Mutations of an antibody Fv designed against a putative tellurite resistance protein B-like protein

The starting design was an antibody Fv modelled against helices and acidic loops of a putative tellurite resistance protein B-like protein from Thalassotalea. All structures, and all verdicts on whether binding rose, fell or held, came from computation rather than measurement.

Target sequence, possibly a single domain: MITKIKQFLTELSEQETVNSDSELSIEMASTVLLCEVMRADGKLDEEELAQLTQLITHRFKLNEEEVSLLIKEAILTSEHAIDFYQFTSKINKNCTIKEKIEMVKHLWLLALADGEVSAIEEHTIRRIADLLHLRQSEYIQAKDVISS

Starting design: VH: DVQLQESGPSLVKPSQTLSLTCSVTGDSIFLDVWSWIRKFPGNRLEYMGYVFVADLTGYNPSLKSRISITRDTSKNQYYLDLNSVTTEDTATYYCANLARGYWGQGTLVTVSA VL: DIVLTQSPATLSVTPGNSVSLSCRASQSVRRRLHWYQQKSHESPRLLIKYANTLESGIPSRFSGSGSGTDFTLSINSVETEDFGMYFCQQSLEYPYTFGGGTKLEIK

Modelled complex:
């Protein structure tokens, strides 16, 4: 896991125009997409950083070294102009529909961190869900997690 | 119960480095964002910076060349180093977890010749 | 840096009356505006997160409102323990900034 994350980020930082042969981990792809939603309307605040870390640690059962590497590399990757396709493609190839629905649930929970989901955050989540090929019913199921 | 406690010298000479320790009990510092804030005479508060997972930091640009915030998860402590201090750095220094609303008691540091 | 301007600088009130404290941002901070109370010789105490979310353990007489650039902290039926300094703080962008404070004192 850590070695694959490092390899992918090394390839990305070498400024290649296409990275079709990368060994992107599901953990890294998921974390980058979470960062992108949180950054959609500004920089991450301290509550959002803490929630991101807790979400990925619990979801992937990571130890301290793995969390530190994953978060650092995902934030750095997210700060560059990137195409969501390479991350959603990795998730599509390796995740079940149930896992994709769970991913989108986490995007919604994280976006609600300050008590309100912005239009930009909602647009970003919808775009990711479309790239994950969620049906409308599956998207609504995932969004329902924030119905209070 | 989460508690934060600042420690370090109360008097520092100009041009020296101000070094403070925040000891955290009741929870691990590993997954959270941990900050330093200072309060000047006259009640002005200034956010100094934070340390986070993987020793990621964010610093107030006005301090960036002088400030270093580090942590030691094995001791459950994080640290402030402020280089090349002047009398204008006299303040009460707080360690804090802003997201959870936890603050230390604060420690007054006087910079004087 | 985003400047937060608090008014009034001092607010005198008789216990039992209600007050409103203002915080105005130099640019939109959306809802990333937080309120603190600080009494003499104490550390700041978080009252309100994200404009209007009351922290656990804070009396319901405290409430917050606003978004964008204009924010209000309201205290219904002020009690003697409420006197002290009140600060707003924004977390939209680094460096985070604090307002200059409002001193709430007995009339």
């Amino acid at each position: 896991m850590i070695t694959k994350i490092k390899q992918f980020l090394t390839e990305l930082s070498e400024q290649e125009t296409v990275n079709s042969d990368s060994e992107l981990s599901i953990e890294m792809a998921s974390t980058v997409l979470l960062c992108e939603v949180m950054r959609a309307d500004g920089k991450l605040d301290e509550e959002e950083l803490a929630q991101l870390t807790q979400l990925i640690t619990h979801r992937f059962k990571l130890n301290e070294e793995e969390v530190s590497l994953l978060i650092k590399e995902a934030i750095l990757t997210s700060e560059h102009a990137i195409d969501f396709y390479q991350f959603t493609s990795k998730i599509n190839k390796n995740c079940t529909i149930k896992e994709k629905i769970e991913m989108v649930k986490h995007l919604w929970l994280l976006a609600l961190a300050d008590g309100e989901v912005s239009a930009i955050e909602e647009h970003t989540i919808r775009r990711i869900a479309d790239l994950l090929h969620l049906r409308q019913s599956e998207y609504i199921q995932a969004k329902d997690v924030i119905s209070s | 119960d989460v508690q934060l406690q600042e420690s370090g010298p109360s008097l520092v000479k100009p041009s020296q480095t101000l070094s403070l320790t925040c000891s955290v009990t009741g929870d691990s510092i590993f997954l959270d964002v941990w900050s330093w804030i200072r309060k000047f005479p006259g009640n002005r508060l200034e956010y100094m910076g934070y340390v986070f997972v993987a020793d990621l930091t964010g610093y107030n640009p006005s301090l960036k060349s002088r400030i270093s915030i580090t942590r030691d998860t094995s001791k459950n402590q994080y640290y402030l180093d402020l280089n090349s201090v002047t009398t204008e750095d006299t303040a009460t220094y707080y360690c804090a977890n802003l997201a959870r609303g936890y603050w230390g008691q604060g420690t007054l540091v006087t910079v004087s010749a | 840096d985003i400047v937060l301007t608090q008014s009034p600088a001092t607010l005198s009130v008789t216990p039992g009356n209600s007050v409103s404290l203002s915080c105005r941002a130099s640019q939109s901070v959306r809802r990333r505006l937080h309120w603190y109370q600080q009494k003499s010789h104490e550390s700041p105490r978080l009252l309100i997160k994200y404009a209007n979310t009351l922290e656990s353990g804070i009396p319901s007489r405290f409430s917050g409102s606003g978004s964008g650039t204009d924010f209000t902290l309201s205290i219904n039926s002020v009690e003697t323990e409420d006197f002290g300094m009140y600060f707003c703080q924004q977390s939209l962008e680094y460096p985070y900034t604090f307002g200059g404070g409002t001193k709430l004192e007995i009339k």

Numbering is sequential along each chain, and binder residues are prefixed VH or VL. The first two VH loops laid hydrophobic side chains on a helical face that included target L49, T53, V67 and I71, while CDR-H3 covered target E46 and E47. VL R30, R31 and R32 formed salt bridges across an acidic patch comprising target D41, D45, E48, D114 and E116. This design served as the initial lead.

The double mutant VH L31I/L98P underperformed the starting design in silico. VH L31 in CDR-H1 had rested against target T53, and VH L98 in CDR-H3 against target E46. The mutant could not be placed reliably on the target, and this comparison did not separate the effects of the two mutations.

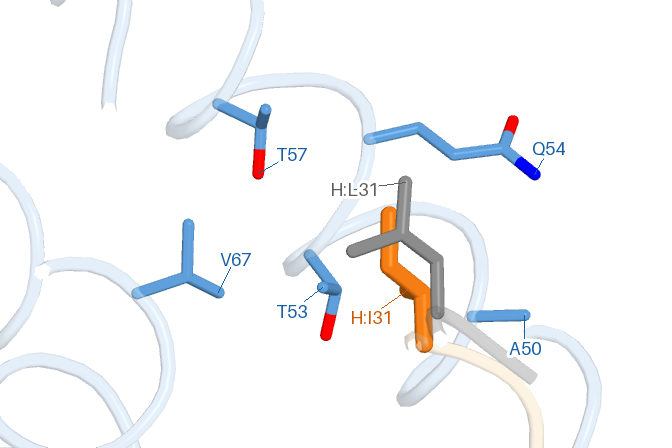
VH L31I overlaid on the earlier pose, with the old side chain in gray, the new one in orange and target A50, T53, Q54, T57 and V67 in blue. In every panel, a dashed line is a polar contact in that particular model; the text counts only contacts that most of the models share.

VL R30D was disfavored by the calculation. The CDR-L1 arginine had formed salt bridges with target D41 and D114, and no dependable binding mode emerged with aspartate. Bringing a negative charge to these carboxylates probably replaced attraction with repulsion.

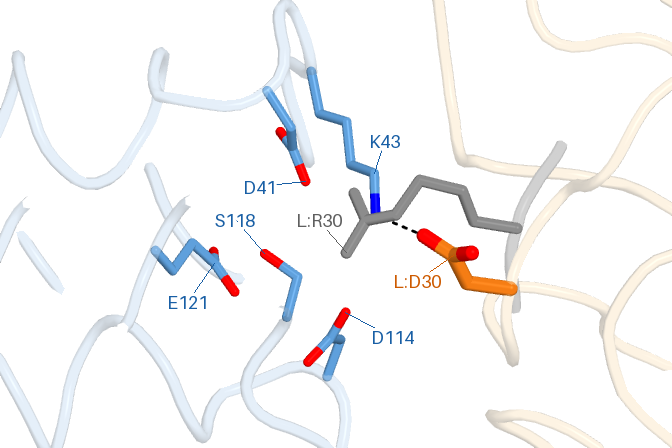
VL R30D with target D41, K43, D114, S118 and E121.

Combining VH D32Q and S35G with VL R31N gave a mutant that underperformed by a wide margin in silico. VH D32 had only grazed target A50, but VH S35 had hydrogen-bonded to target E46 and VL R31 had paired with target E116. Removing these polar interactions may have been costly, although the mutant's placement was uncertain and no single mutation could be blamed.

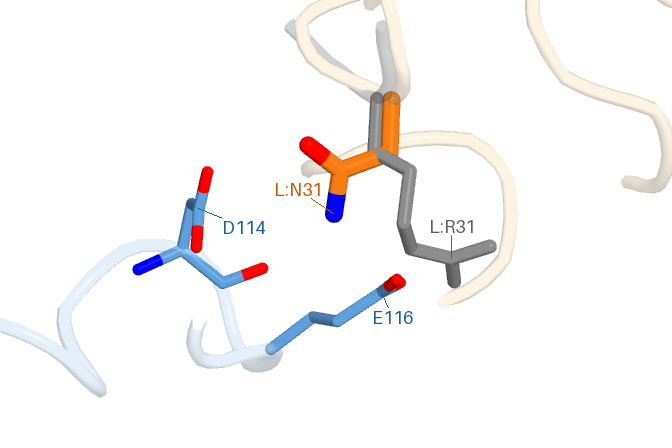
VL R31N overlaid on the earlier pose, with target D114 and E116.

VH L31I alone was strongly disfavored by the calculation. Leucine had packed against target T53, whereas isoleucine yielded no well-defined complex. Because the two are similar in size and hydrophobicity, shape was the likely cause: isoleucine branches closer to the backbone and may have fitted the loop or the helical surface poorly.

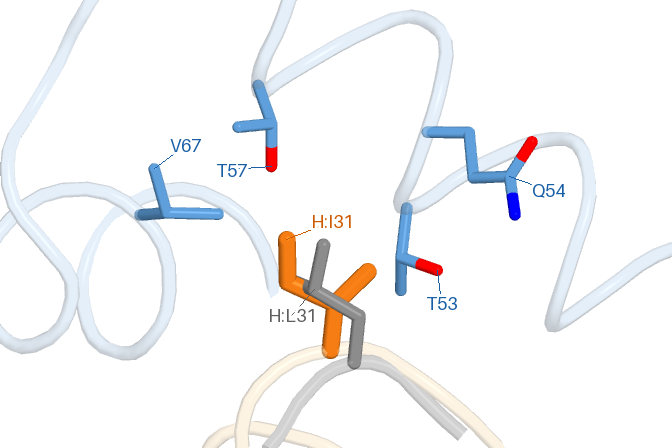
VH L31I with target T53, Q54, T57 and V67.

VH L98R outperformed the starting design in silico and became the current lead. Where leucine had simply lain against target E46, arginine formed salt bridges with target E46 and E47. This charge complementarity apparently outweighed losses elsewhere, namely the VH S35 hydrogen bond to target E46, and both VL R30 packing and the VL R32 salt bridge at target D41.

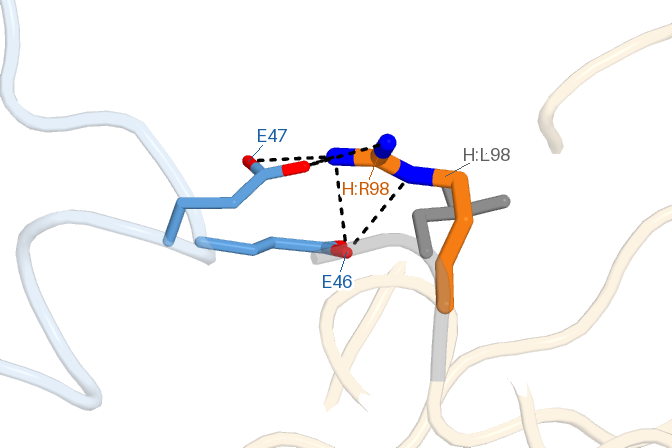
VH L98R with target E46 and E47.

VH L56M together with VL L92G was favored by the calculation, and both mutations were carried forward. In CDR-H2, methionine kept leucine's contact with target K72 and also reached target I75, as might suit a longer, flexible nonpolar chain. In CDR-L3, VL L92 had only brushed target K43, and glycine made no persistent contact. VH Y50 gained packing against target E46, and VL R32 recovered its salt bridge to target D41. Neither mutation could be credited separately.

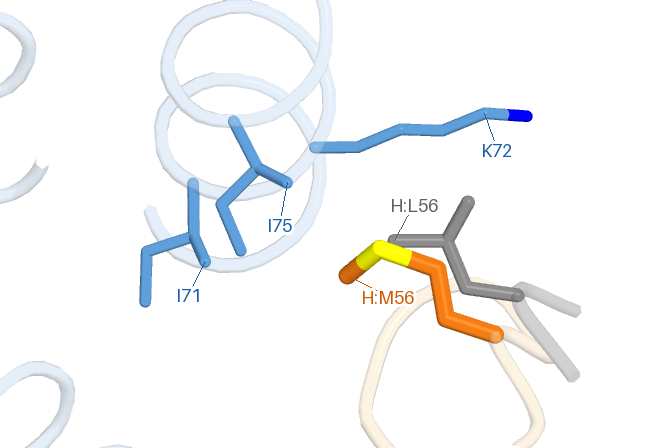
VH L56M with target I71, K72 and I75.

The mutant carrying VH Y50N, VH V53T and VL S91R greatly underperformed the current lead in silico. VH Y50 had packed against target E46 and L49, VH V53 had met target S68 and I71, and VL S91 had hydrogen-bonded to target D45. No trustworthy pose was obtained afterwards. The more polar CDR-H2 may have matched the nonpolar face poorly, or arginine may have been too bulky for the serine's site despite the nearby acid.

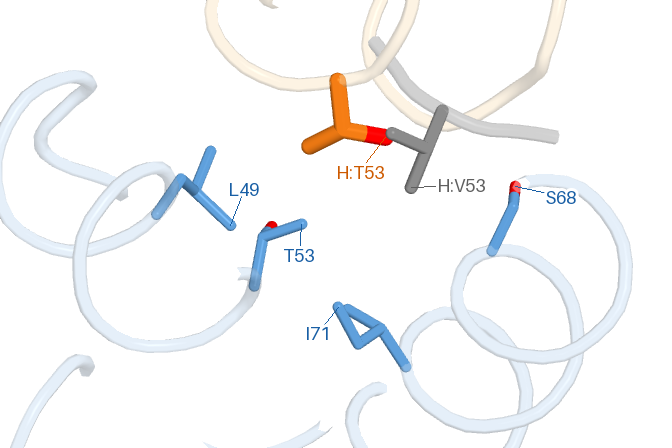
VH V53T with target L49, T53, S68 and I71.

VH M56D was heavily disfavored by the calculation. Aspartate stayed against target K72 and added a salt bridge to it, but lost target I75. VH Y50 also lost its packing against target E46 and L49, while VL S91 gained packing against target D45. The new ion pair seemingly could not repay the lost packing and the cost of desolvating a carboxylate.

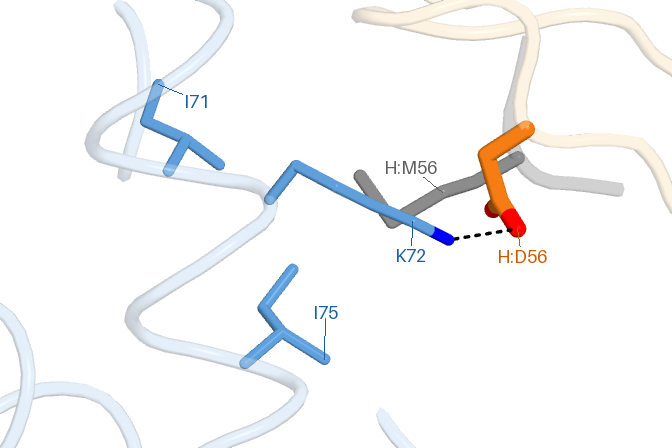
VH M56D with target I71, K72 and I75.

With VH F30K, VH G58N and VL Y94F, the design outperformed the current lead in silico and replaced it. VH F30 had lain across target E64, E65 and S68; lysine kept the contact with target E64 and added a salt bridge, plausibly a better match for this acidic spot. Neither of the other positions held a lasting target contact before or after. Elsewhere, VL R30 gained a salt bridge to target E121, VH A99 replaced VH Y50 against target E46, VH L31 left target S68, and VH A54 exchanged a backbone hydrogen bond to that serine for packing. The lysine offered the most direct explanation, but its contribution was not isolated.

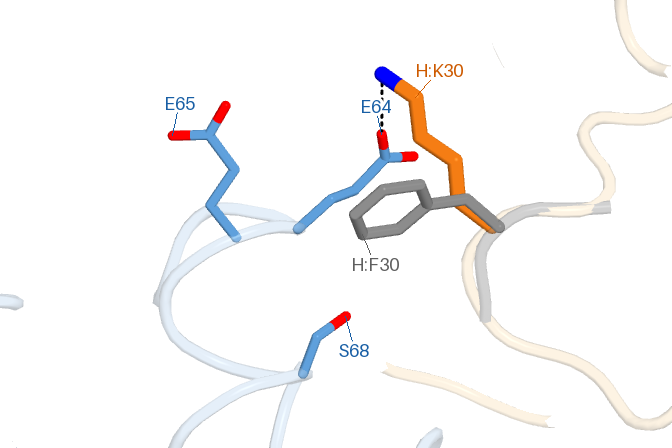
VH F30K with target E64, E65 and S68.

VH D55E performed about as well as the current lead in silico and was not retained. Neither acid engaged the target consistently from this CDR-H2 position, which probably explained the indifference to an extra methylene group.

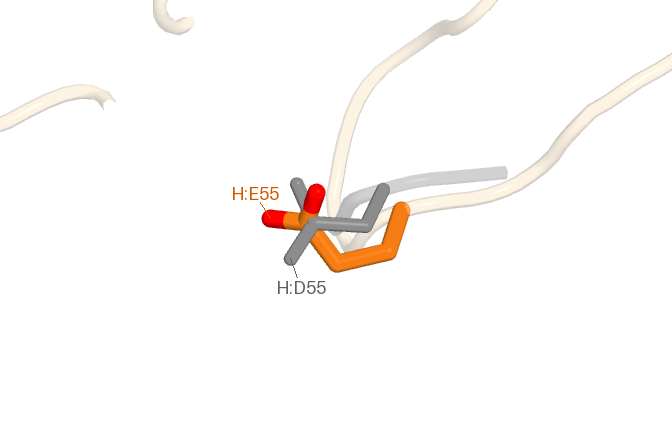
VH D55E, with no target residue near enough to be drawn.

For VH R100K the calculation showed no clear preference, so the current lead stood. The exchange preserved the positive charge at a CDR-H3 position where neither residue maintained contact with the target.

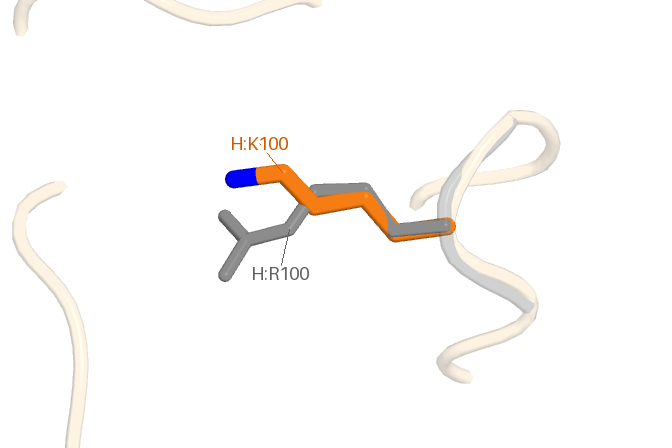
VH R100K, with no target residue within drawing range.

VH F52S underperformed severely in silico. The CDR-H2 phenylalanine had spanned target L49 and I71. With serine, the Fv adopted a different pose, in which the new residue touched and hydrogen-bonded to target E64. This suggested that the ring had been a hydrophobic anchor that helped set the binding orientation.

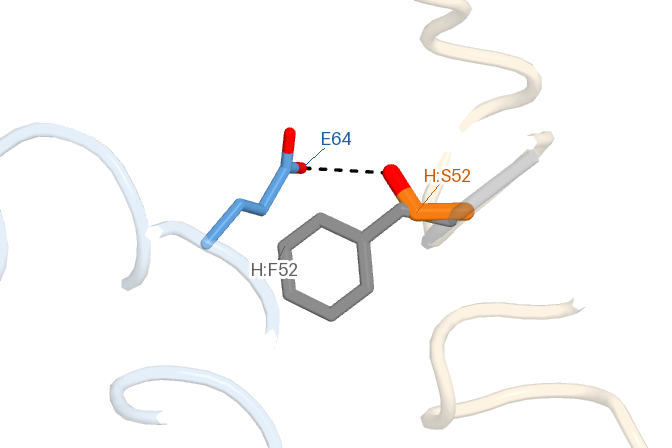
VH F52S with target E64, the earlier binder overlaid on the new pose.

VL V29I was essentially neutral in the calculation and was not adopted. Neither side chain made sustained target contact from CDR-L1. VL R31 lost its hydrogen bond to the backbone of target D114, evidently at little predicted cost.

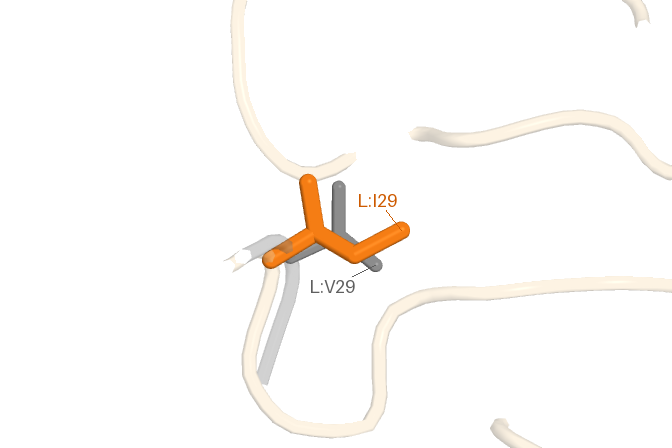
VL V29I, with no target residue close enough to show.

Pairing VH S28F with VL R32Y was strongly disfavored by the calculation. VH S28 had merely skimmed target E64, whereas VL R32 had formed salt bridges with target E48 and D114 and a hydrogen bond to the backbone of target K43. The mutant had no well-determined binding mode. Loss of the arginine's network seemed the likelier cause, although the added bulk of VH F28 could not be excluded.

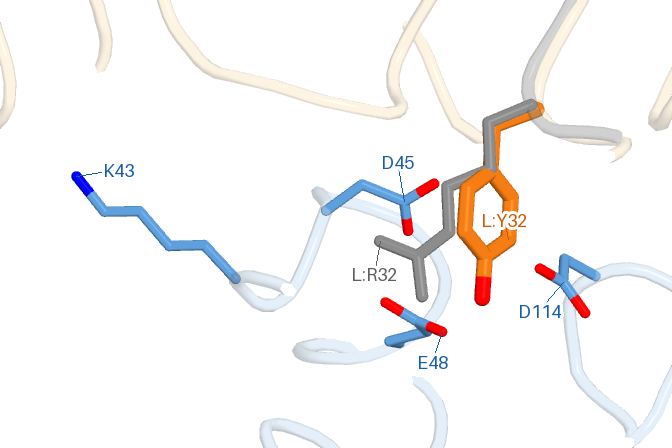
VL R32Y overlaid on the earlier pose, with target K43, D45, E48 and D114.

VH K30R with VL Y96F roughly matched the current lead in silico, and neither mutation was kept. Arginine preserved lysine's packing and salt bridge with target E64, and phenylalanine preserved tyrosine's packing against target D45 and E46. Added salt bridges from VL R31 to target E116 and from VL R32 to target D41 brought no evident advantage.

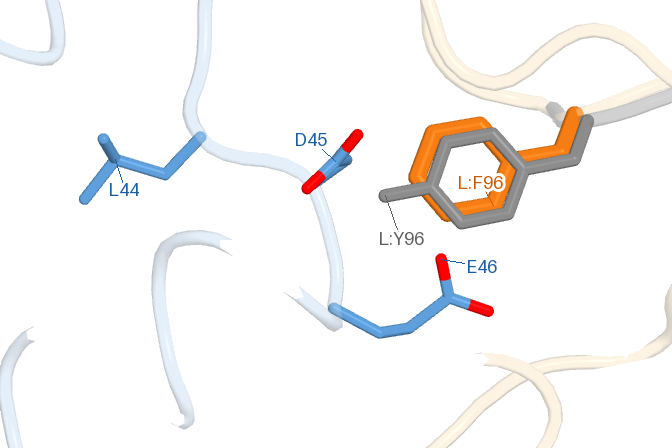
VL Y96F with target L44, D45 and E46.

The best design overall carried VH F30K, L56M, G58N and L98R with VL L92G and Y94F. It far outperformed the starting design in silico, and its interface was predicted with confidence.

Final design: VH: DVQLQESGPSLVKPSQTLSLTCSVTGDSIKLDVWSWIRKFPGNRLEYMGYVFVADMTNYNPSLKSRISITRDTSKNQYYLDLNSVTTEDTATYYCANRARGYWGQGTLVTVSA VL: DIVLTQSPATLSVTPGNSVSLSCRASQSVRRRLHWYQQKSHESPRLLIKYANTLESGIPSRFSGSGSGTDFTLSINSVETEDFGMYFCQQSGEFPYTFGGGTKLEIK

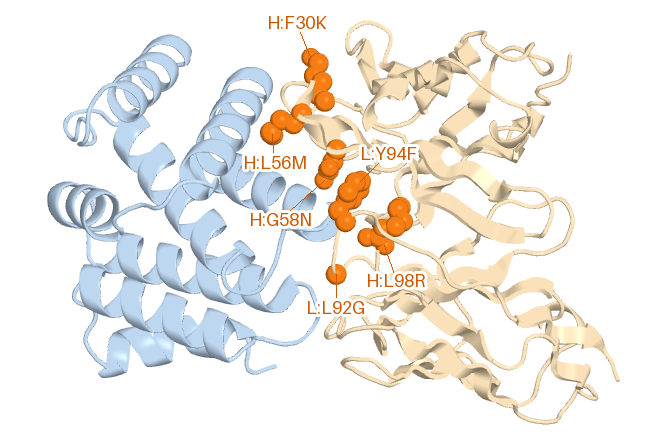
The final complex, with the target in pale blue, the binder in pale orange and side chains that differ from the start as orange spheres.

Taken together, the predictions favored positive charge opposite the target's acids: VH R98 at target E46, VL R30 and R32 around target D41, E48, D114 and E121, and probably lysine or arginine at VH 30 for target E64. On the helical face they favored nonpolar side chains of suitable shape, with VH L31 at target T53, VH F52 across target L49 and I71, and VH V53 and M56 near target I71 and K72. Beside target D45, the best design kept a small hydrogen-bonding residue at VL 91 and an aromatic ring at VL 96. Conservative changes away from the interface offered no predicted gain. The calculations argued against isoleucine at VH 31, a small polar residue at VH 52 and aspartate at VL 30 or VH 56, even where a new hydrogen bond or salt bridge appeared in exchange.